Designing a nanobody against a CdiA tRNA nuclease domain

A loop tyrosine, offering both an aromatic ring and hydrogen-bonding groups, marks this site on a bacterial tRNA nuclease CdiA C-terminal domain-containing protein. All structures and binding effects described here are computed, not measured in a laboratory.

Target sequence: MYKIDKENQKIPTAKFSASERRAAQYLADKGHNVVLRLPVNTQVGVRTSDLLVDGVPYDVYTPKTINPNRIISAIAKKNSQAQGIVLDLTETEVTPNQLGNVLERVQGAGATNIYDIVIIGK

Starting nanobody: QVQLVESGGGLVQAEGSLRLSCLVSGDIAFGAGMGWYRQAPGKQREFVARIGISGSTNYADSVRGRFTISKDNSKKTLYLQMGSLQPEDTAVYYCRLQGSPEYWGQGTQVTVSS

In silico complex, binder last:
Amino acid sequence: MYKIDKENQKIPTAKFSASERRAAQYLADKGHNVVLRLPVNTQVGVRTSDLLVDGVPYDVYTPKTINPNRIISAIAKKNSQAQGIVLDLTETEVTPNQLGNVLERVQGAGATNIYDIVIIGK
Amino acid sequence: QVQLVESGGGLVQAEGSLRLSCLVSGDIAFGAGMGWYRQAPGKQREFVARIGISGSTNYADSVRGRFTISKDNSKKTLYLQMGSLQPEDTAVYYCRLQGSPEYWGQGTQVTVSS
Repeated sequence: MYKIDKENQKIPTAKFSASERRAAQYLADKGHNVVLRLPVNTQVGVRTSDLLVDGVPYDVYTPKTINPNRIISAIAKKNSQAQGIVLDLTETEVTPNQLGNVLERVQGAGATNIYDIVIIGK
Repeated sequence: QVQLVESGGGLVQAEGSLRLSCLVSGDIAFGAGMGWYRQAPGKQREFVARIGISGSTNYADSVRGRFTISKDNSKKTLYLQMGSLQPEDTAVYYCRLQGSPEYWGQGTQVTVSS
């Protein structure tokens, strides 16, 4: 279904969070090529995303806050490291309706590198 | 081998419409990182529109409200509906699958006359 990045071959799958595994499985079940990886710094200060989805960097965000605005601002902070976000609402009471148009709000906060929000867990 | 083939370009009068298509073939999942770019003579290639897995869309300011990007996953085809065309939209239009590796089509010419 999904692959583990070969650069992390020594790391068992148990090192990835349940949320990261849920996100990877969800996207793989939809037919995408998903590579689940740990951050690997090839240069000082350079972050890598949690996932490559069809070669595109996606991060998984699993909020516990009950404040929708904090969810939006947290996503916007990922602008330099990911072009897509898998927003996993499994661990929060916040609903998709309370968030509104997440992408529009995130881009309105200045995160113009992020162009896709995939919501799971609700 | 992955190939991206654009079609639907041509000559159109100002205020007219065109629909571009990009057929994706080969052993690659269709979905993430899909978009349209354009290059006018003497200018750098510029972003036009992109569409994500969720169906969310993003547009350059110069085309917002006039162009609509869409996709058909079953046909592995990306579309760009261009309306209210103006002479400054004249360019070669390219579809792109971004990522590692990235893929580009060969381009289709759109010419808008007054």

Numbering is sequential along each chain, with no antibody scheme, and residues belong to the nanobody unless marked as the target's. Initially, CDR1 lies against target V53, D54 and V56, while I53 in CDR2 nestles among target H32, V53, Y58 and V118. R50 in CDR2 and Q98 in CDR3 meet the tyrosine, target Y115.

Problem: In CDR1, F30 and G31 graze target H32, and G31 also target D54. In CDR2, S54 hydrogen-bonds to target D116 and I117, while T57 has no lasting contact. Would you expect F30->Y, G31->F, S54->T and T57->A to help engagement?

Solution: No, they should hinder it greatly, and the starting design remains the current lead. No reliable binding pose emerges. A ring replacing glycine, or a branch at position 54, may crowd the interface.

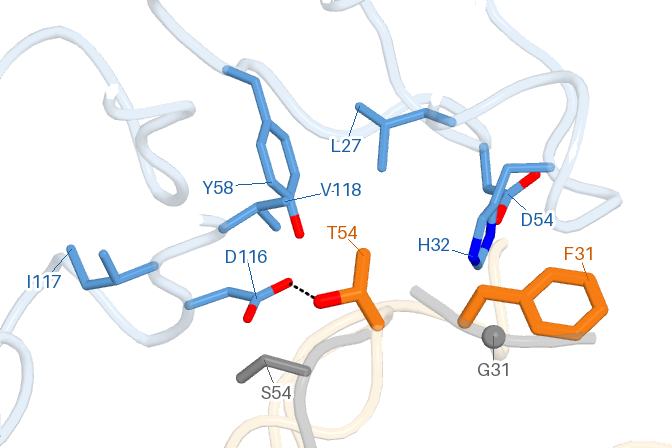
S54->T and G31->F near target H32, D54 and D116, with old side chains gray, new ones orange and target residues blue. Each close-up shows one of several predicted models, with close polar atoms joined by dashes; only those that persist from model to model count as bonds in the text.

Problem: A29 in CDR1 brushes target N33 and D54. In CDR3, Q98 hydrogen-bonds to target Q83 and leans on target Y115, G99 skims target G55 and V56, and S100 pairs backbones with target G55. How would you characterise the impact of A29->S, Q98->W, G99->S and S100->L on the bound state?

Solution: It is predicted to be stabilised, and this variant becomes the current lead. S29, W98 and S99 rest against target D54, Q83 and G55 respectively. L100 keeps the backbone bond and reaches target P57, while N58 gains a hydrogen bond to the target Y115 backbone. Larger side chains probably cover more surface, though no single change can be credited.

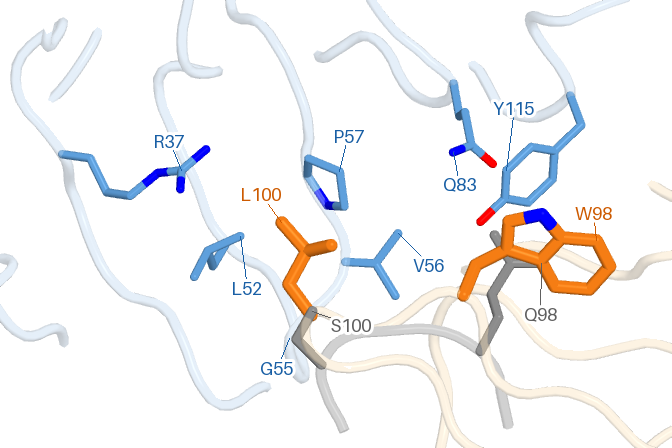
Q98->W and S100->L beside target G55, P57, Q83 and Y115.

Problem: G33 in CDR1 hydrogen-bonds through its backbone to target Y115, R50 lies against that tyrosine, and S56 in CDR2 grazes target L103, Y115 and D116. What is the net effect of G33->A, R50->K and S56->L?

Solution: A large predicted loss in binding. The nanobody finds no convincing placement, perhaps because two contacts with the tyrosine are disturbed together.

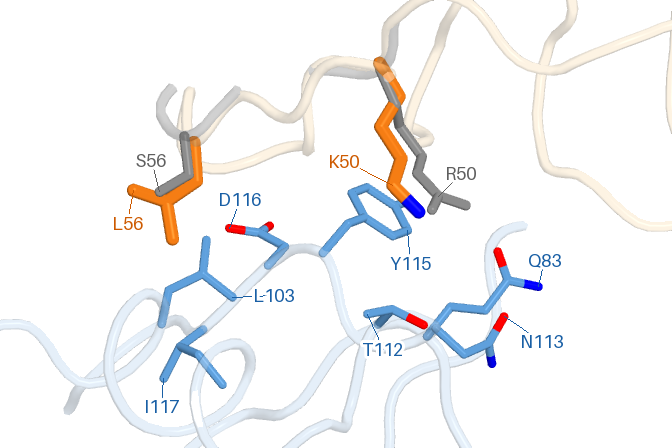
R50->K and S56->L, overlaid on the earlier pose, near target L103, Y115 and D116.

Problem: G31 brushes target D54, G33 bonds to target Y115, W98 covers target Q83, and L100 meets target G55 and P57. How do G31->S, G33->A, W98->A and L100->A look for binding?

Solution: Poor; modelled binding deteriorates sharply, leaving no dependable pose. Trimming two large CDR3 side chains plausibly removes packing, although losing either glycine could also matter.

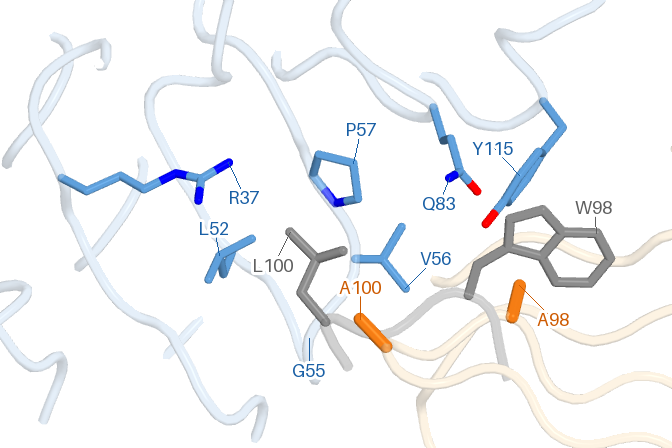
W98->A and L100->A beside target G55, P57 and Q83.

Problem: I53 fills its pocket and hydrogen-bonds through its backbone to target D116, while W98 and S99 contact target Q83 and G55. Would you expect I53->M, W98->V and S99->L to help engagement?

Solution: No, they should hinder it severely. The complex becomes uncertain. Flexible methionine may fit the largely nonpolar pocket less snugly, and valine offers much less surface than tryptophan.

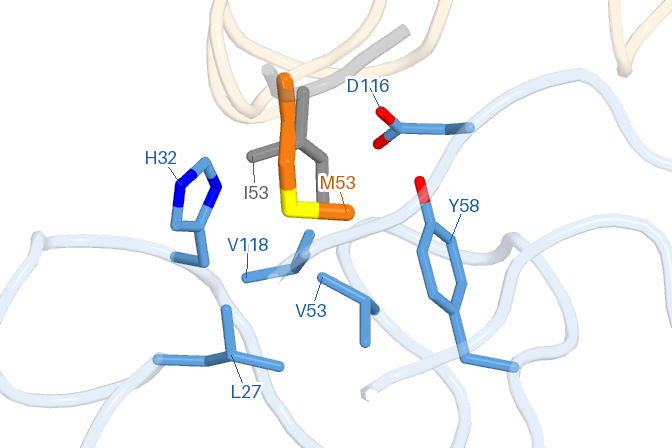
I53->M among target H32, V53, Y58 and V118.

Problem: N58 in CDR2 hydrogen-bonds to target Q107 and Y115, G33 also bonds to that tyrosine, and S99 and L100 lie along target G55 and P57. How do G33->A, N58->D, S99->G and L100->G affect the bound state?

Solution: It is strongly destabilised in the prediction, with no trustworthy contacts to inspect. Aspartate lacks asparagine's side-chain hydrogen-bond donor, and two glycines may loosen CDR3, but G33->A could contribute too.

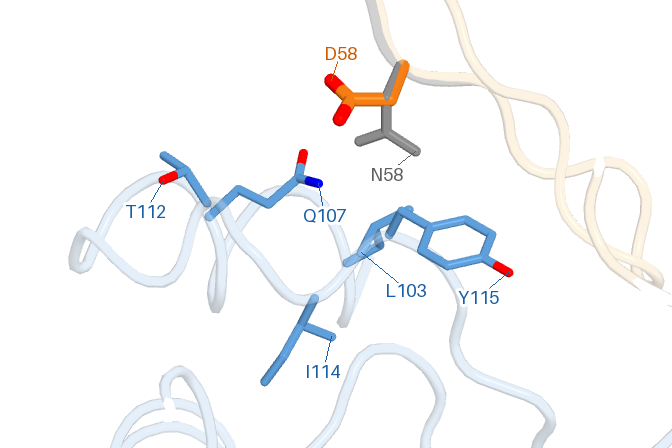
N58->D, overlaid on the earlier pose, near target Q107 and Y115.

Problem: A32 in CDR1 tucks against target V53, D54 and V56, its backbone bonding to the aspartate. What is the net effect of A32->L alone?

Solution: A large loss in computed binding, without a settled pose. With the surrounding residues unchanged, leucine seems too bulky for the space alanine occupies.

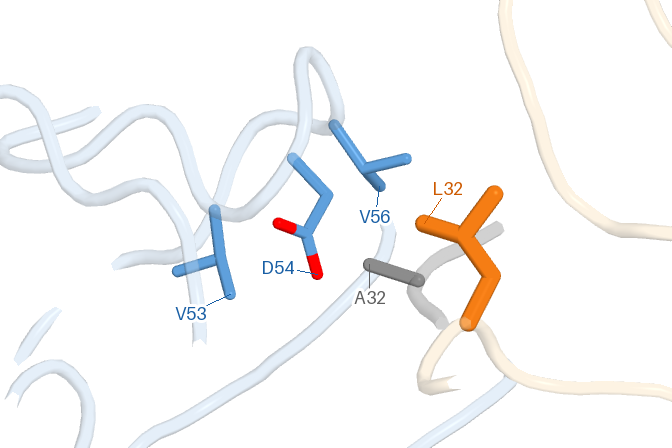
A32->L beside target V53, D54 and V56.

Problem: G33 has no side chain and reaches target Y115 through a backbone hydrogen bond. How does G33->A alone look for binding?

Solution: Poor; predicted binding falls steeply, and no clear pose remains. In this setting, even a methyl group may crowd the tyrosine or strain the loop. That could suffice to explain the earlier losses involving G33->A, so their other changes remain unjudged.

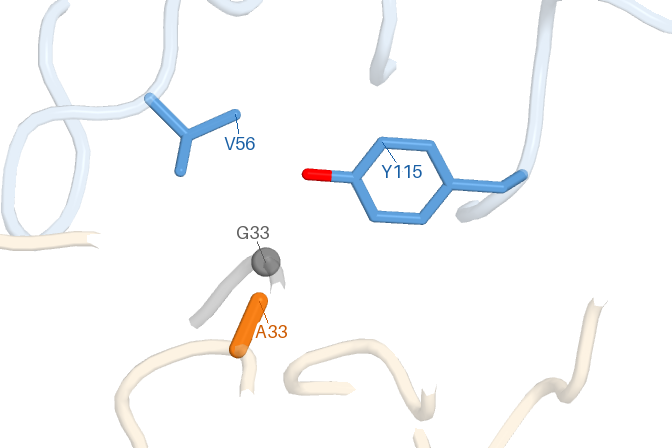
G33->A beside target V56 and Y115.

Problem: A32 sits against target V53, D54 and V56, G33 bonds to target Y115, and Y59 in CDR2 has no regular partner. Would you expect A32->L, G33->A and Y59->E to help engagement?

Solution: Yes, they should help, and all three enter the current lead. The nanobody shifts, with L32 against target D54 and V56, A33 grazing target D116, and E59 still without steady contact. S29 gains a hydrogen bond to target D54, R50 reaches target L103, and I53 reaches target L27. Hydrogen bonds from S54 to target D116 and from N58 to target Q107 disappear.

Two changes that are separately harmful thus belong to a favourable combination. Together they may support a new seating that neither allows alone, although an indirect role for E59 cannot be excluded.

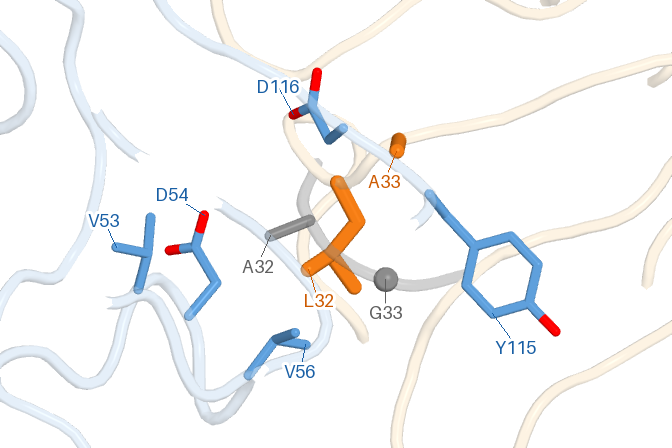
A32->L and G33->A near target D54, V56, Y115 and D116.

Problem: A33 skims target D116, S56 skims target D116 and I117, I53 occupies its pocket, and L100 rests on target P57. What do A33->G, I53->L, S56->R and L100->E do to the bound state?

Solution: It is expected to be greatly destabilised. No credible pose forms. Restoring glycine leaves L32 without its possible partner, while reshaping the pocket residue and placing a charge against proline may add to the cost.

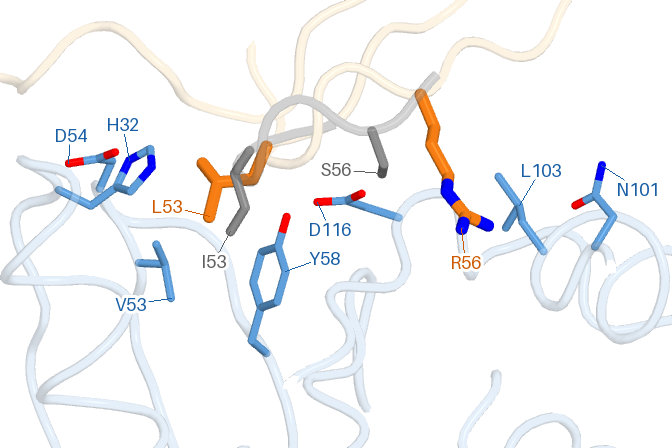
I53->L and S56->R near target H32, Y58, L103 and D116.

Problem: S29 hydrogen-bonds to target D54, and I53 contacts target L27, H32, V53, Y58 and V118. S56 lightly touches target D116 and I117, as S99 does target V56. What is the net effect of S29->P, I53->V, S56->I and S99->E?

Solution: A heavy predicted loss, with the placement unresolved. Proline cannot donate a hydrogen bond, and valine probably underfills the pocket, though neither effect is isolated.

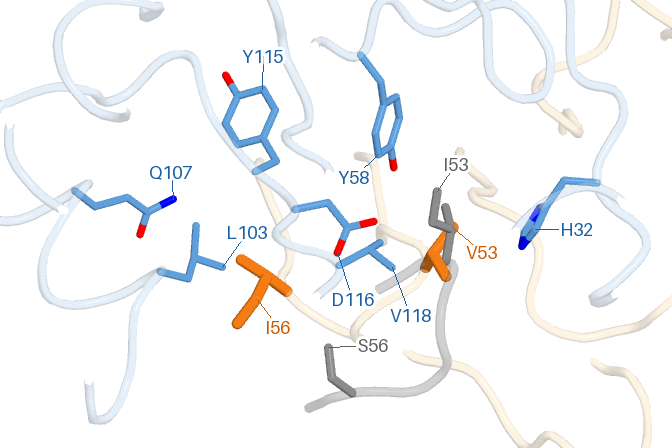
I53->V and S56->I near target H32, Y58, D116 and V118.

Problem: G52 in CDR2 only just reaches target D116. How does G52->I look for binding?

Solution: Poor; computed binding deteriorates drastically, and the pose is unreliable. A branched side chain here may block the close approach that lets neighbouring I53 bond to target D116.

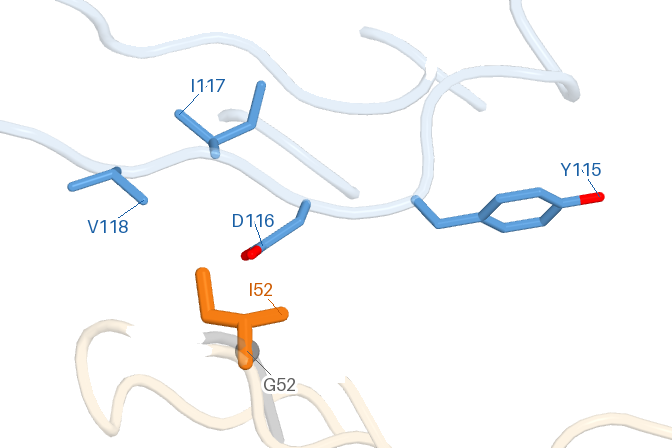
G52->I, overlaid on the earlier pose, beside target Y115, D116, I117 and V118.

Problem: S29 bonds to target D54, L32 covers target D54 and V56, I53 fills its pocket, and L100 meets target P57. How would you characterise the impact of S29->A, L32->V, I53->V and L100->G?

Solution: The modelled bound state is severely destabilised and has no well-defined arrangement. Every change shrinks a contacting side chain, so several footholds probably weaken at once.

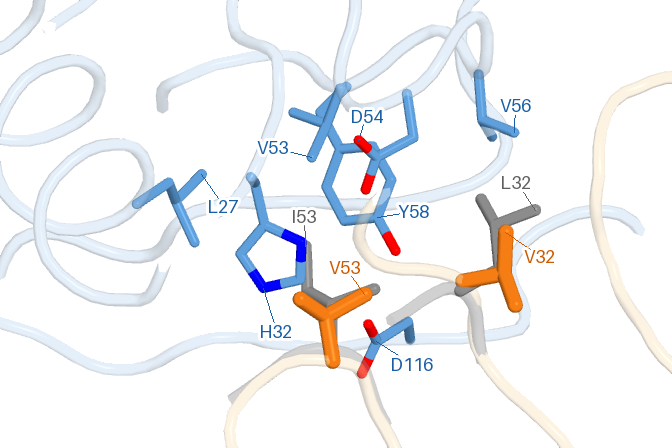
I53->V and L32->V, overlaid on the earlier pose, near target L27, D54, V56 and Y58.

Problem: L32 lies on target D54 and V56, N58 now bonds to target N101 and touches target L103, and W98 leans on target Y115. Would you expect L32->H, N58->S and W98->M to help engagement?

Solution: No, they should hinder it greatly. No pose is convincing. Histidine may be too polar beside valine, serine too short for the hydrogen bond, or methionine a poor substitute for a broad ring against tyrosine.

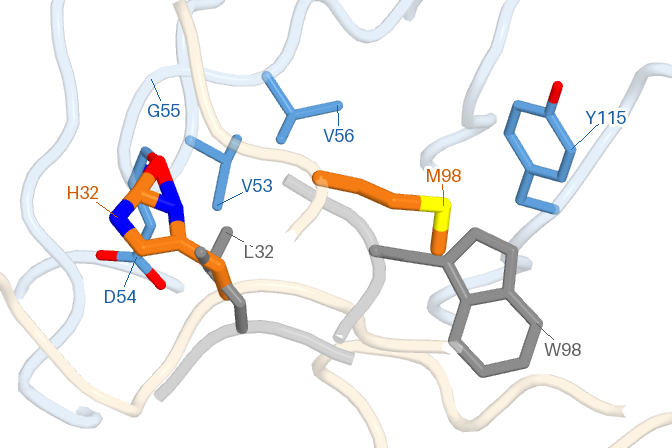
L32->H and W98->M beside target D54, V56 and Y115.

Problem: P101 in CDR3 makes no persistent contact with the target. What is the net effect of P101->G?

Solution: A net gain in predicted binding, and the change joins the current lead. G101 has no steady partner either, so contacts do not explain the gain. Removing proline's constraint might let CDR3 settle more comfortably.

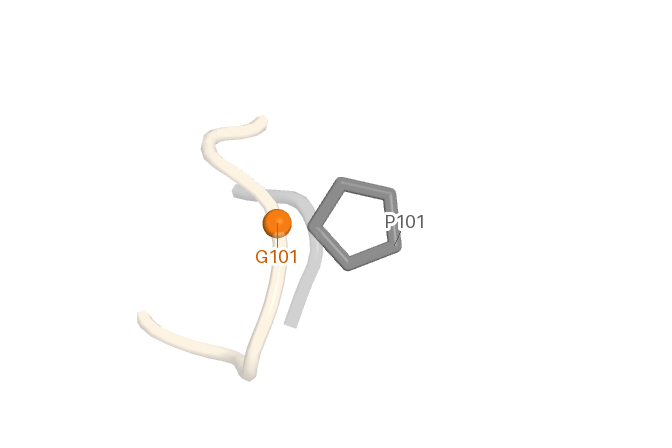
P101->G, with no target residue close enough to draw.

Problem: S56 in CDR2 makes only glancing contact with target I117. How does S56->M look for binding?

Solution: Poor; predicted binding declines, and serine stays. M56 reaches target V102, L103 and I117, and the nanobody shifts. S54 regains hydrogen bonds to target D116, and N58 bonds to the target Y115 backbone, but S29 leaves target D54 and L32 leaves target V56. The extra CDR2 contacts apparently fail to repay those lost in CDR1.

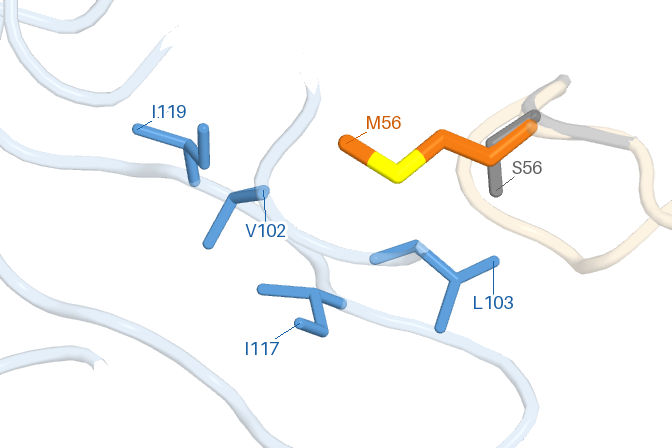
S56->M, with the old binder overlaid on the new pose, near target V102, L103 and I117.

The best design overall carries A29->S, A32->L, G33->A, Y59->E, Q98->W, G99->S, S100->L and P101->G. It has a confidently modelled interface and is predicted to bind far better than the starting nanobody.

Final sequence: QVQLVESGGGLVQAEGSLRLSCLVSGDISFGLAMGWYRQAPGKQREFVARIGISGSTNEADSVRGRFTISKDNSKKTLYLQMGSLQPEDTAVYYCRLWSLGEYWGQGTQVTVSS

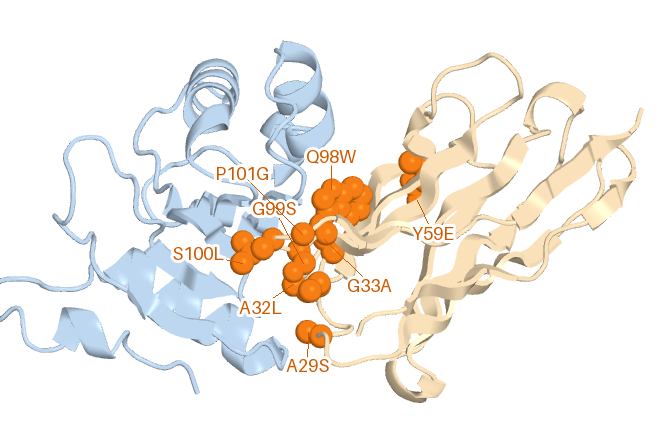
The final complex, with the target pale blue, the nanobody pale orange and side chains that differ from the start as orange spheres.

The predictions favour isoleucine at position 53, filling the pocket of target L27, H32, V53, Y58 and V118, with glycine beside it at 52. Every replacement of I53 fares badly, though always alongside other changes. Around target Y115, they favour a broad aromatic ring at 98, a small side chain at 33, and R50 bonding to the tyrosine's backbone. Polar partners complete the interface: S29 with target D54, N58 with target N101, and framework R64 in a salt bridge with target E104, although D61 puts a like charge near that glutamate.

Leucine at 32 and alanine at 33 are favoured as a pair, seen only alongside E59, and glycine is preferred to proline at 101. The predictions argue against introducing either half of that pair alone, shrinking several contacting side chains together, or adding bulk at 52 or 56, even when that bulk makes new contacts.